Client: What is the target?

Consultant: It is a DNA-binding protein from Hyphomicrobiales, possibly just one domain of it. The site combines helical residues near the N-terminus with a later helix end and its adjoining loop.

Client: The target sequence is: MQTIADIFDAFGGSSAVARVLGVGASTASEMKRRGNIPPKYWMGIVEGAKRLDLPGVTYEALAKIHAGAVGGAPGAVSDQAPEASEAAQ

The starting binder, a nanobody, is: QVQLVESGGGLVQAGGSLRLSCAASGFTLRDYNSHWYRQAPGKEREWVAAIYRLRGSTHYADSVKGRFTISRDNAKNTVYLQMNSLKPEDTAVYYCNVLRILSPTEFITYWGQGTQVTVSA

How should I read your answers?

Consultant: All structures and binding effects come from a computer model, not from measurement. Numbering runs sequentially along each chain, with no antibody scheme. Every replacement is in the binder, and each variant is compared with the template, the best design so far.

Client: What does N33F/H35I do?

Consultant: The model makes this variant much less likely to bind. In the template, N33 of CDR1 hydrogen-bonds to the backbone of target A10, and H35 rests against target P55. The variant has no reliable pose. Phenylalanine cannot make that hydrogen bond, which may matter, but either replacement could be responsible.

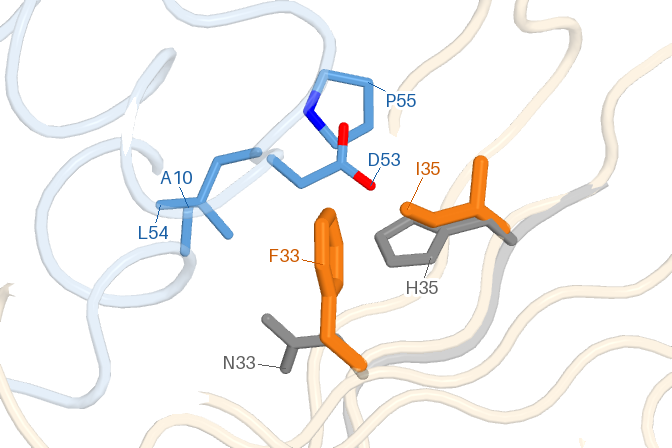
N33F/H35I laid onto the template's pose near target A10 and P55, with old side chains gray, new ones orange and target residues blue. Throughout, dashed lines are the polar contacts of just the one model drawn; the description keeps to bonds found in a majority of the models.

Client: What about Y52F/L54V in CDR2?

Consultant: Predicted binding becomes much less likely. Binder Y52 lies against target M1, D9 and A10, and binder L54 against target G12. With a hydroxyl removed from one and the other shortened, the model finds no convincing placement. This pair alone cannot separate the two effects.

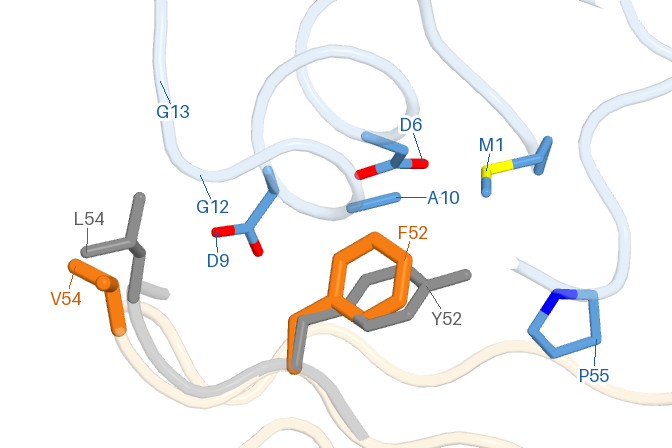
Y52F/L54V laid onto the template's pose near target M1, D9, A10 and G12.

Client: And L54Q by itself?

Consultant: It is far less likely to bind, by the model. The binder's leucine covers target G12, whereas the glutamine variant has no dependable pose. Glycine leaves the backbone exposed, and I infer that a compact hydrocarbon covers it better than a longer, polar side chain.

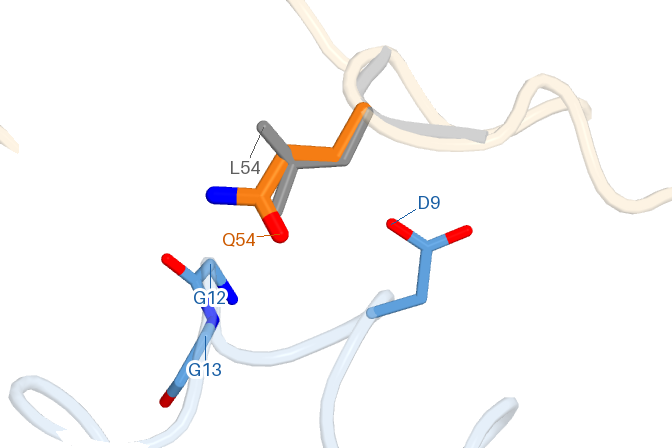
L54Q laid onto the template's pose near target D9, G12 and G13.

Client: How does F107K in CDR3 fare?

Consultant: The model rates it more likely to bind, and it becomes the template. Phenylalanine lies against target L52 and D53. Lysine keeps that contact and adds a salt bridge to D53. Its hydrocarbon stem and charged tip plausibly suit a spot where a leucine neighbors an acid.

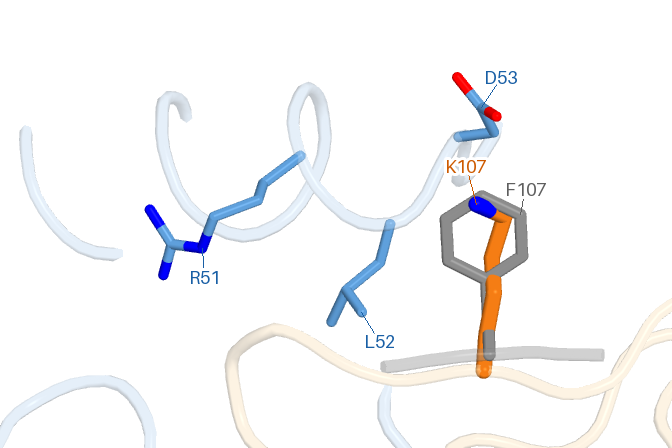
F107K with target R51, L52 and D53.

Client: What happens with L29V/E106T?

Consultant: Binding is more likely in the prediction, so both replacements join F107K in the template. Position 29 in CDR1 has no lasting target contact before or after, and position 106 in CDR3 only grazes target L52 either way. The contacts do not explain the gain, and neither replacement can be credited alone.

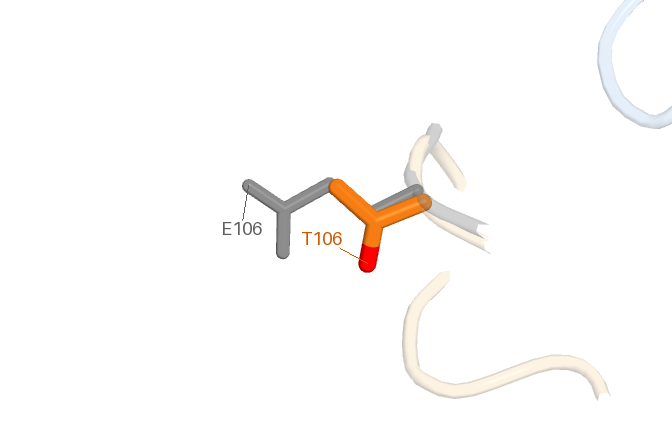
E106T, with no target residue close enough to be drawn.

Client: What does L54F give?

Consultant: A variant that is less likely to bind, by the model. Like the leucine in this template, phenylalanine lies against target D9 and G12. Elsewhere, binder K107 gains a hydrogen bond to the backbone of target L52 and loses packing against D53. Hydrophobicity alone seems insufficient at binder position 54, where shape may also count.

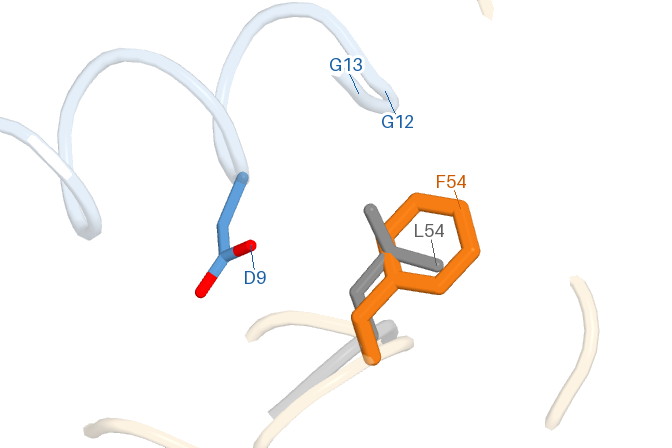
L54F with target D9, G12 and G13.

Client: Does T28S change anything?

Consultant: The modelled likelihood of binding is about the same, and the template stays. Neither threonine nor serine holds a contact with the target from this CDR1 position, so the lost methyl group probably matters little.

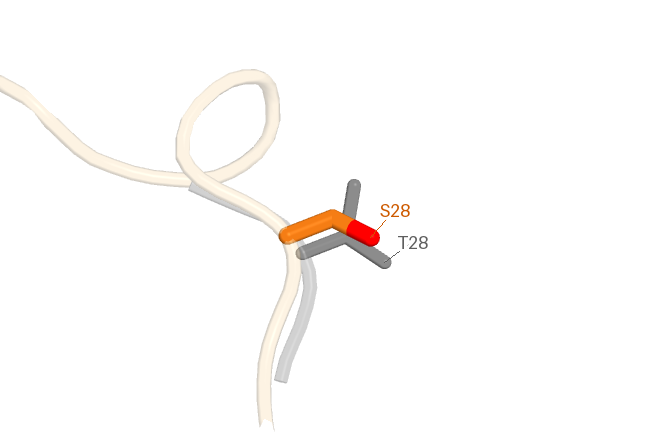
T28S, with no target residue near enough to be shown.

Client: How about L99F/T106N in CDR3?

Consultant: The model finds it much less likely to bind. Position 99 still meets target L54, and position 106 still only brushes target L52. Binder K107 again exchanges packing against target D53 for the backbone hydrogen bond. The ring may be too bulky, but the contacts leave so large a drop unexplained, and T106N may contribute.

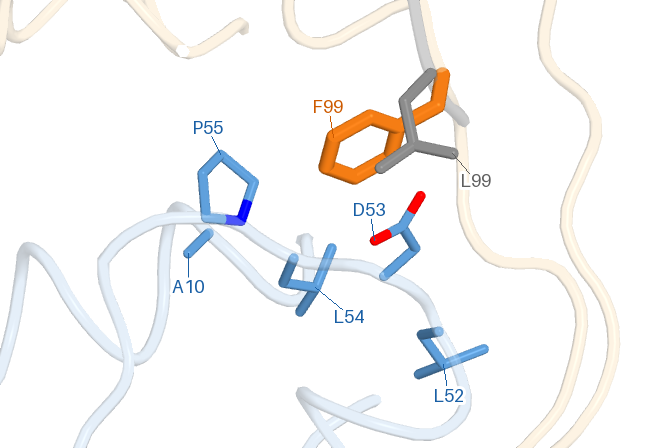
L99F with target A10, L52, D53, L54 and P55.

Client: And I101F?

Consultant: Binding is predicted to be far less likely. I101 in CDR3 nestles against a hydrophobic cluster of target F11, L52 and L54. With phenylalanine, the model cannot settle on a pose. The cluster probably selects for shape, fitting branched isoleucine better than a broad, flat ring.

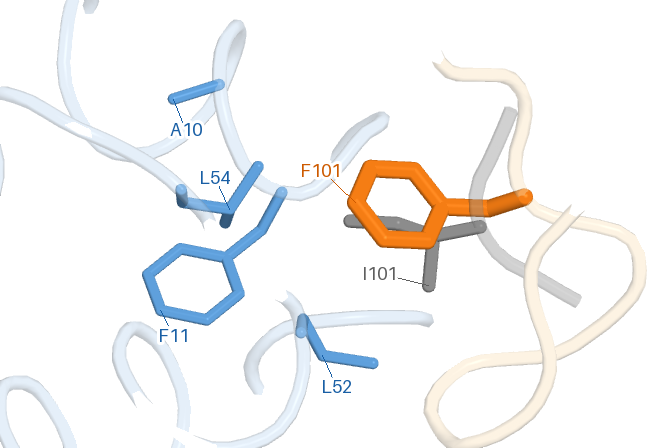
I101F with target A10, F11, L52 and L54.

Client: What is the result of P104I?

Consultant: It is much less likely to bind, according to the model. The CDR3 proline touches target R19 and V20, while its backbone hydrogen-bonds to target R51. Isoleucine keeps the packing but loses that bond, and binder K107 makes the same exchange as before. Proline's constrained backbone may hold the loop in position for R51.

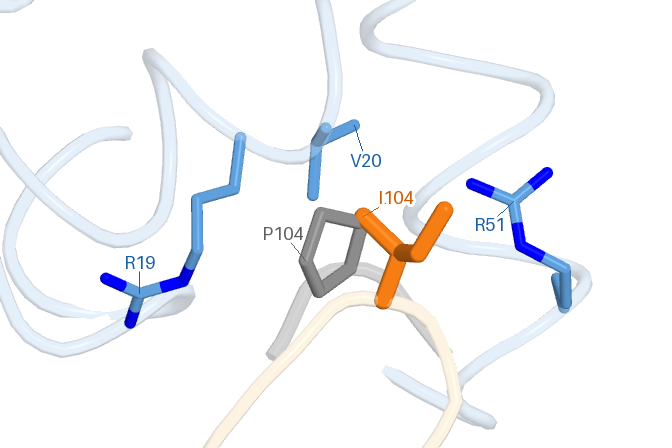
P104I with target R19, V20 and R51, the old binder laid onto the new pose.

Client: What about L54N/I101L?

Consultant: The predicted chance of binding falls sharply. Binder N54 replaces leucine's packing against target D9 and G12 with a hydrogen bond to the G12 backbone. Binder L101 keeps target F11 and L52 but loses target L54. Binder R55 also stops lying against target D9, while K107 gains its backbone bond. The new hydrogen bonds apparently do not repay the lost packing, though the replacements cannot be judged separately.

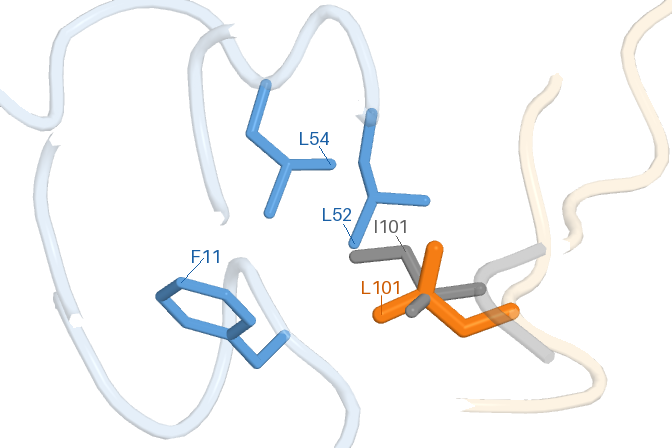
I101L with target F11, L52 and L54, the old binder laid onto the new pose.

Client: How does R55Y/L99M do?

Consultant: By the model, it is far less likely to bind. R55 in CDR2 lies against target D9 and forms a salt bridge with it. Tyrosine keeps the packing, bonds to D9 through its backbone, and touches and hydrogen-bonds to target K32. Binder M99 still meets target L54, binder S57 gains a hydrogen bond to D9, and K107 repeats its exchange. The lost charge pair could outweigh these additions, but L99M is also a suspect.

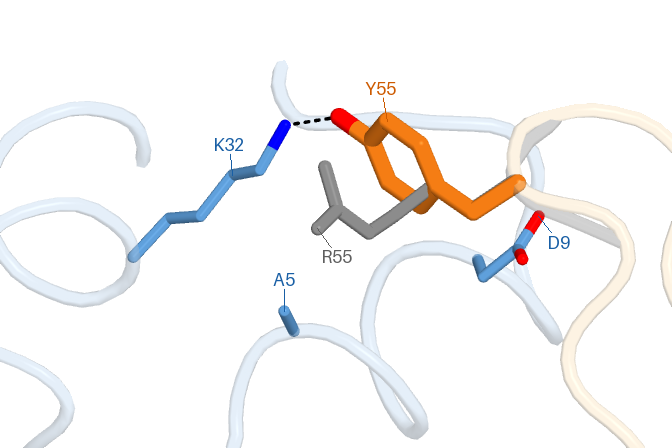
R55Y with target A5, D9 and K32.

Client: And L99I/I101D?

Consultant: Here the model makes binding much less likely. In the template, binder L99 touches target L54, and I101 meets target F11, L52 and L54. The variant yields no trustworthy pose. Burying aspartate among those hydrophobic residues would be costly, although the altered branching at position 99 may also hurt.

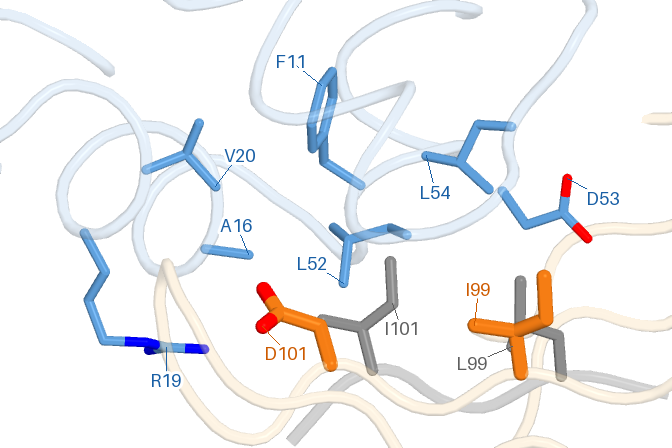
L99I/I101D laid out with target F11, L52, D53 and L54.

Client: What does R53G/S57Y do in CDR2?

Consultant: It greatly lowers the predicted likelihood of binding. Binder R53 hydrogen-bonds to the backbone of target G12, and S57 lightly contacts target D6 and D9. No pose is well supported afterwards. Glycine may loosen the loop, or tyrosine may crowd the acidic surface.

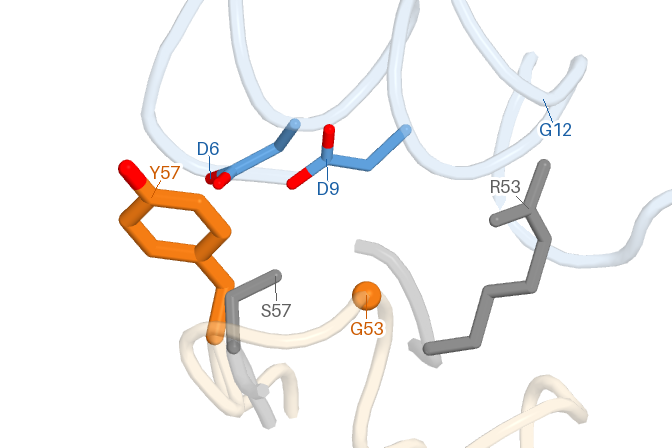
R53G/S57Y with target D6, D9 and G12.

Client: What about D31S/S103G?

Consultant: This variant is more likely to bind, by the model, and becomes the template. Position 31 in CDR1 makes no sustained contact either way. In CDR3, S103 only skims target L52, while glycine also skims target R19 and V20. The backbone of binder L102 gains a hydrogen bond to R19, and K107 gains its bond to the L52 backbone. Packing is lost between binder L54 and target D9, binder P104 and target V20, and binder K107 and target D53. Glycine may let the loop settle toward R19, but D31S could share the credit.

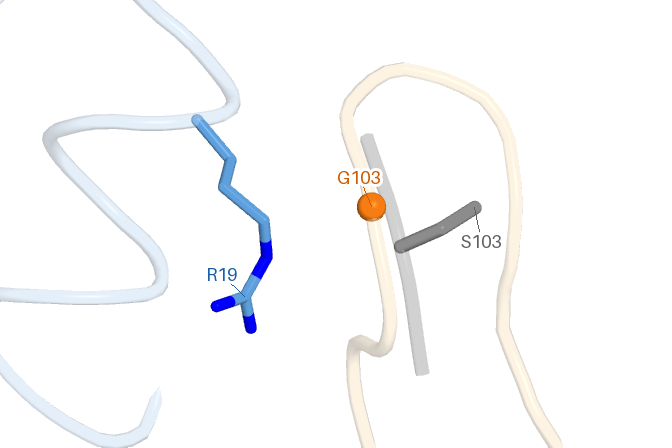
S103G with target R19.

Client: How does T105D compare?

Consultant: It is about as likely to bind, by the model, so the template keeps threonine. This CDR3 residue goes from glancing contact with target R51 and L52 to a salt bridge with R51. The bridge may only just repay the cost of drawing both charges away from water.

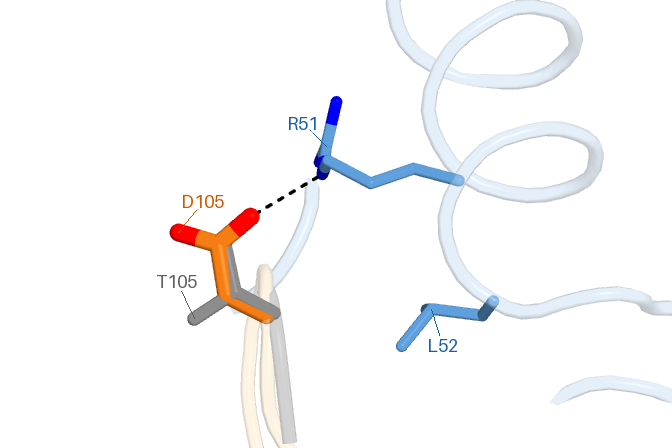
T105D with target R51 and L52.

Client: And L54T/L102Y?

Consultant: The model judges it less likely to bind. Binder T54 keeps leucine's contact with target G12 and adds a hydrogen bond to target D9. Binder Y102 keeps the backbone bond to target R19. The contacts do not account for the decline. It fits a preference for leucine at binder position 54, but L102Y may play a part.

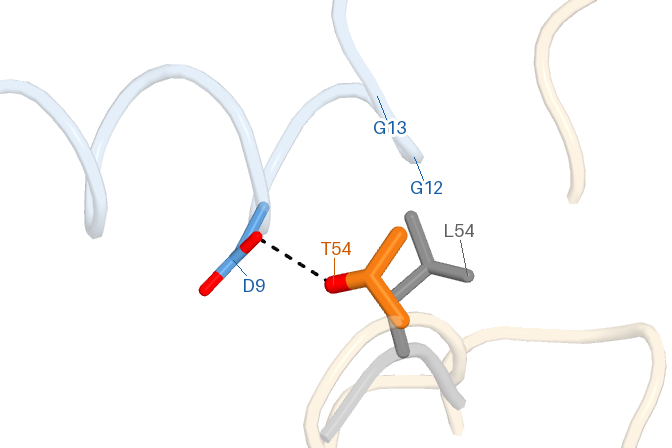
L54T with target D9, G12 and G13.

Client: What happens with R55K/P104D?

Consultant: Binding becomes far less likely in the model. The template's R55 rests against target D9, while P104 touches target R19 and bonds to R51 through its backbone. The variant has no credible pose, although both new charges look complementary to their neighbors. Losing proline fits the P104I result, but lysine may also be a poor substitute for arginine.

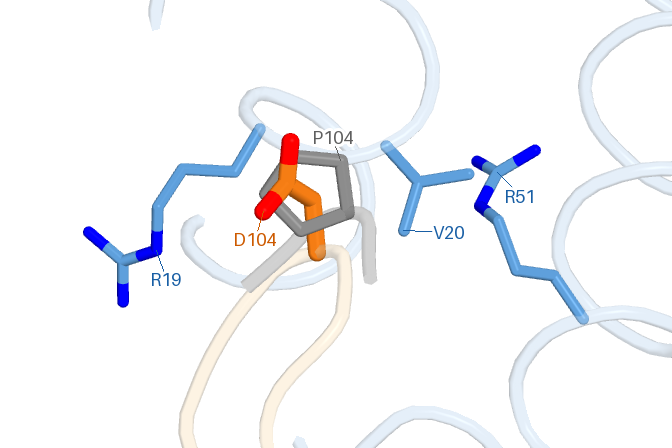
P104D with target R19, V20 and R51.

Client: What about Y52F alone?

Consultant: The predicted likelihood of binding is essentially unchanged, and the template stays. Both rings lie against target M1, D9 and A10, so the hydroxyl appears dispensable. That points to L54V as the trouble in the earlier pair, though the template has since changed.

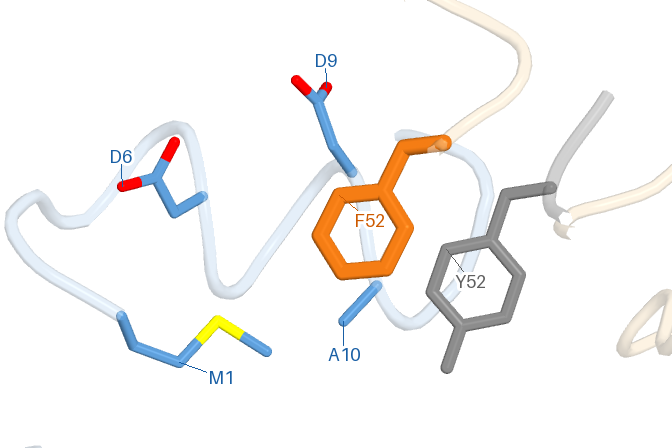
Y52F with target M1, D6, D9 and A10.

Client: Which design is best overall?

Consultant: The one carrying L29V/D31S/S103G/E106T/F107K. By the model, it is much more likely to bind than the starting nanobody, and its interface is confidently predicted. Its sequence is: QVQLVESGGGLVQAGGSLRLSCAASGFTVRSYNSHWYRQAPGKEREWVAAIYRLRGSTHYADSVKGRFTISRDNAKNTVYLQMNSLKPEDTAVYYCNVLRILGPTTKITYWGQGTQVTVSA

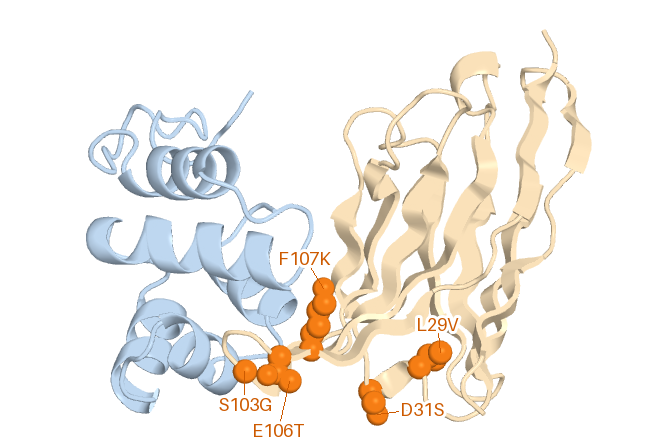
The whole final complex, with the target pale blue, the binder pale orange and the side chains that differ from the start as orange spheres.

Client: So what does this target want from a binder?

Consultant: The predictions favor closely fitted hydrophobic contacts bordered by backbone hydrogen bonds. In CDR3, that means isoleucine at 101 against target F11 and L52, proline at 104 beside target R19 and R51, and lysine at 107 to lie along target L52 and pair with D53. Glycine at 103 accompanies a backbone bond from binder L102 to R19, though its benefit appears only together with D31S.

In CDR2, they favor leucine at 54 over target G12 and accept either tyrosine or phenylalanine at 52 against target M1, D9 and A10. Binder N33, H35, R53, R55 and L99 also carry the interface and are best kept, although the evidence for each comes from paired replacements.

The predictions argue against aromatic or polar substitutes for binder L54, a ring or a charge at 101, and removing P104. They also caution against counting on an extra hydrogen bond or salt bridge, since several variants gain one without any rise in the modelled likelihood of binding.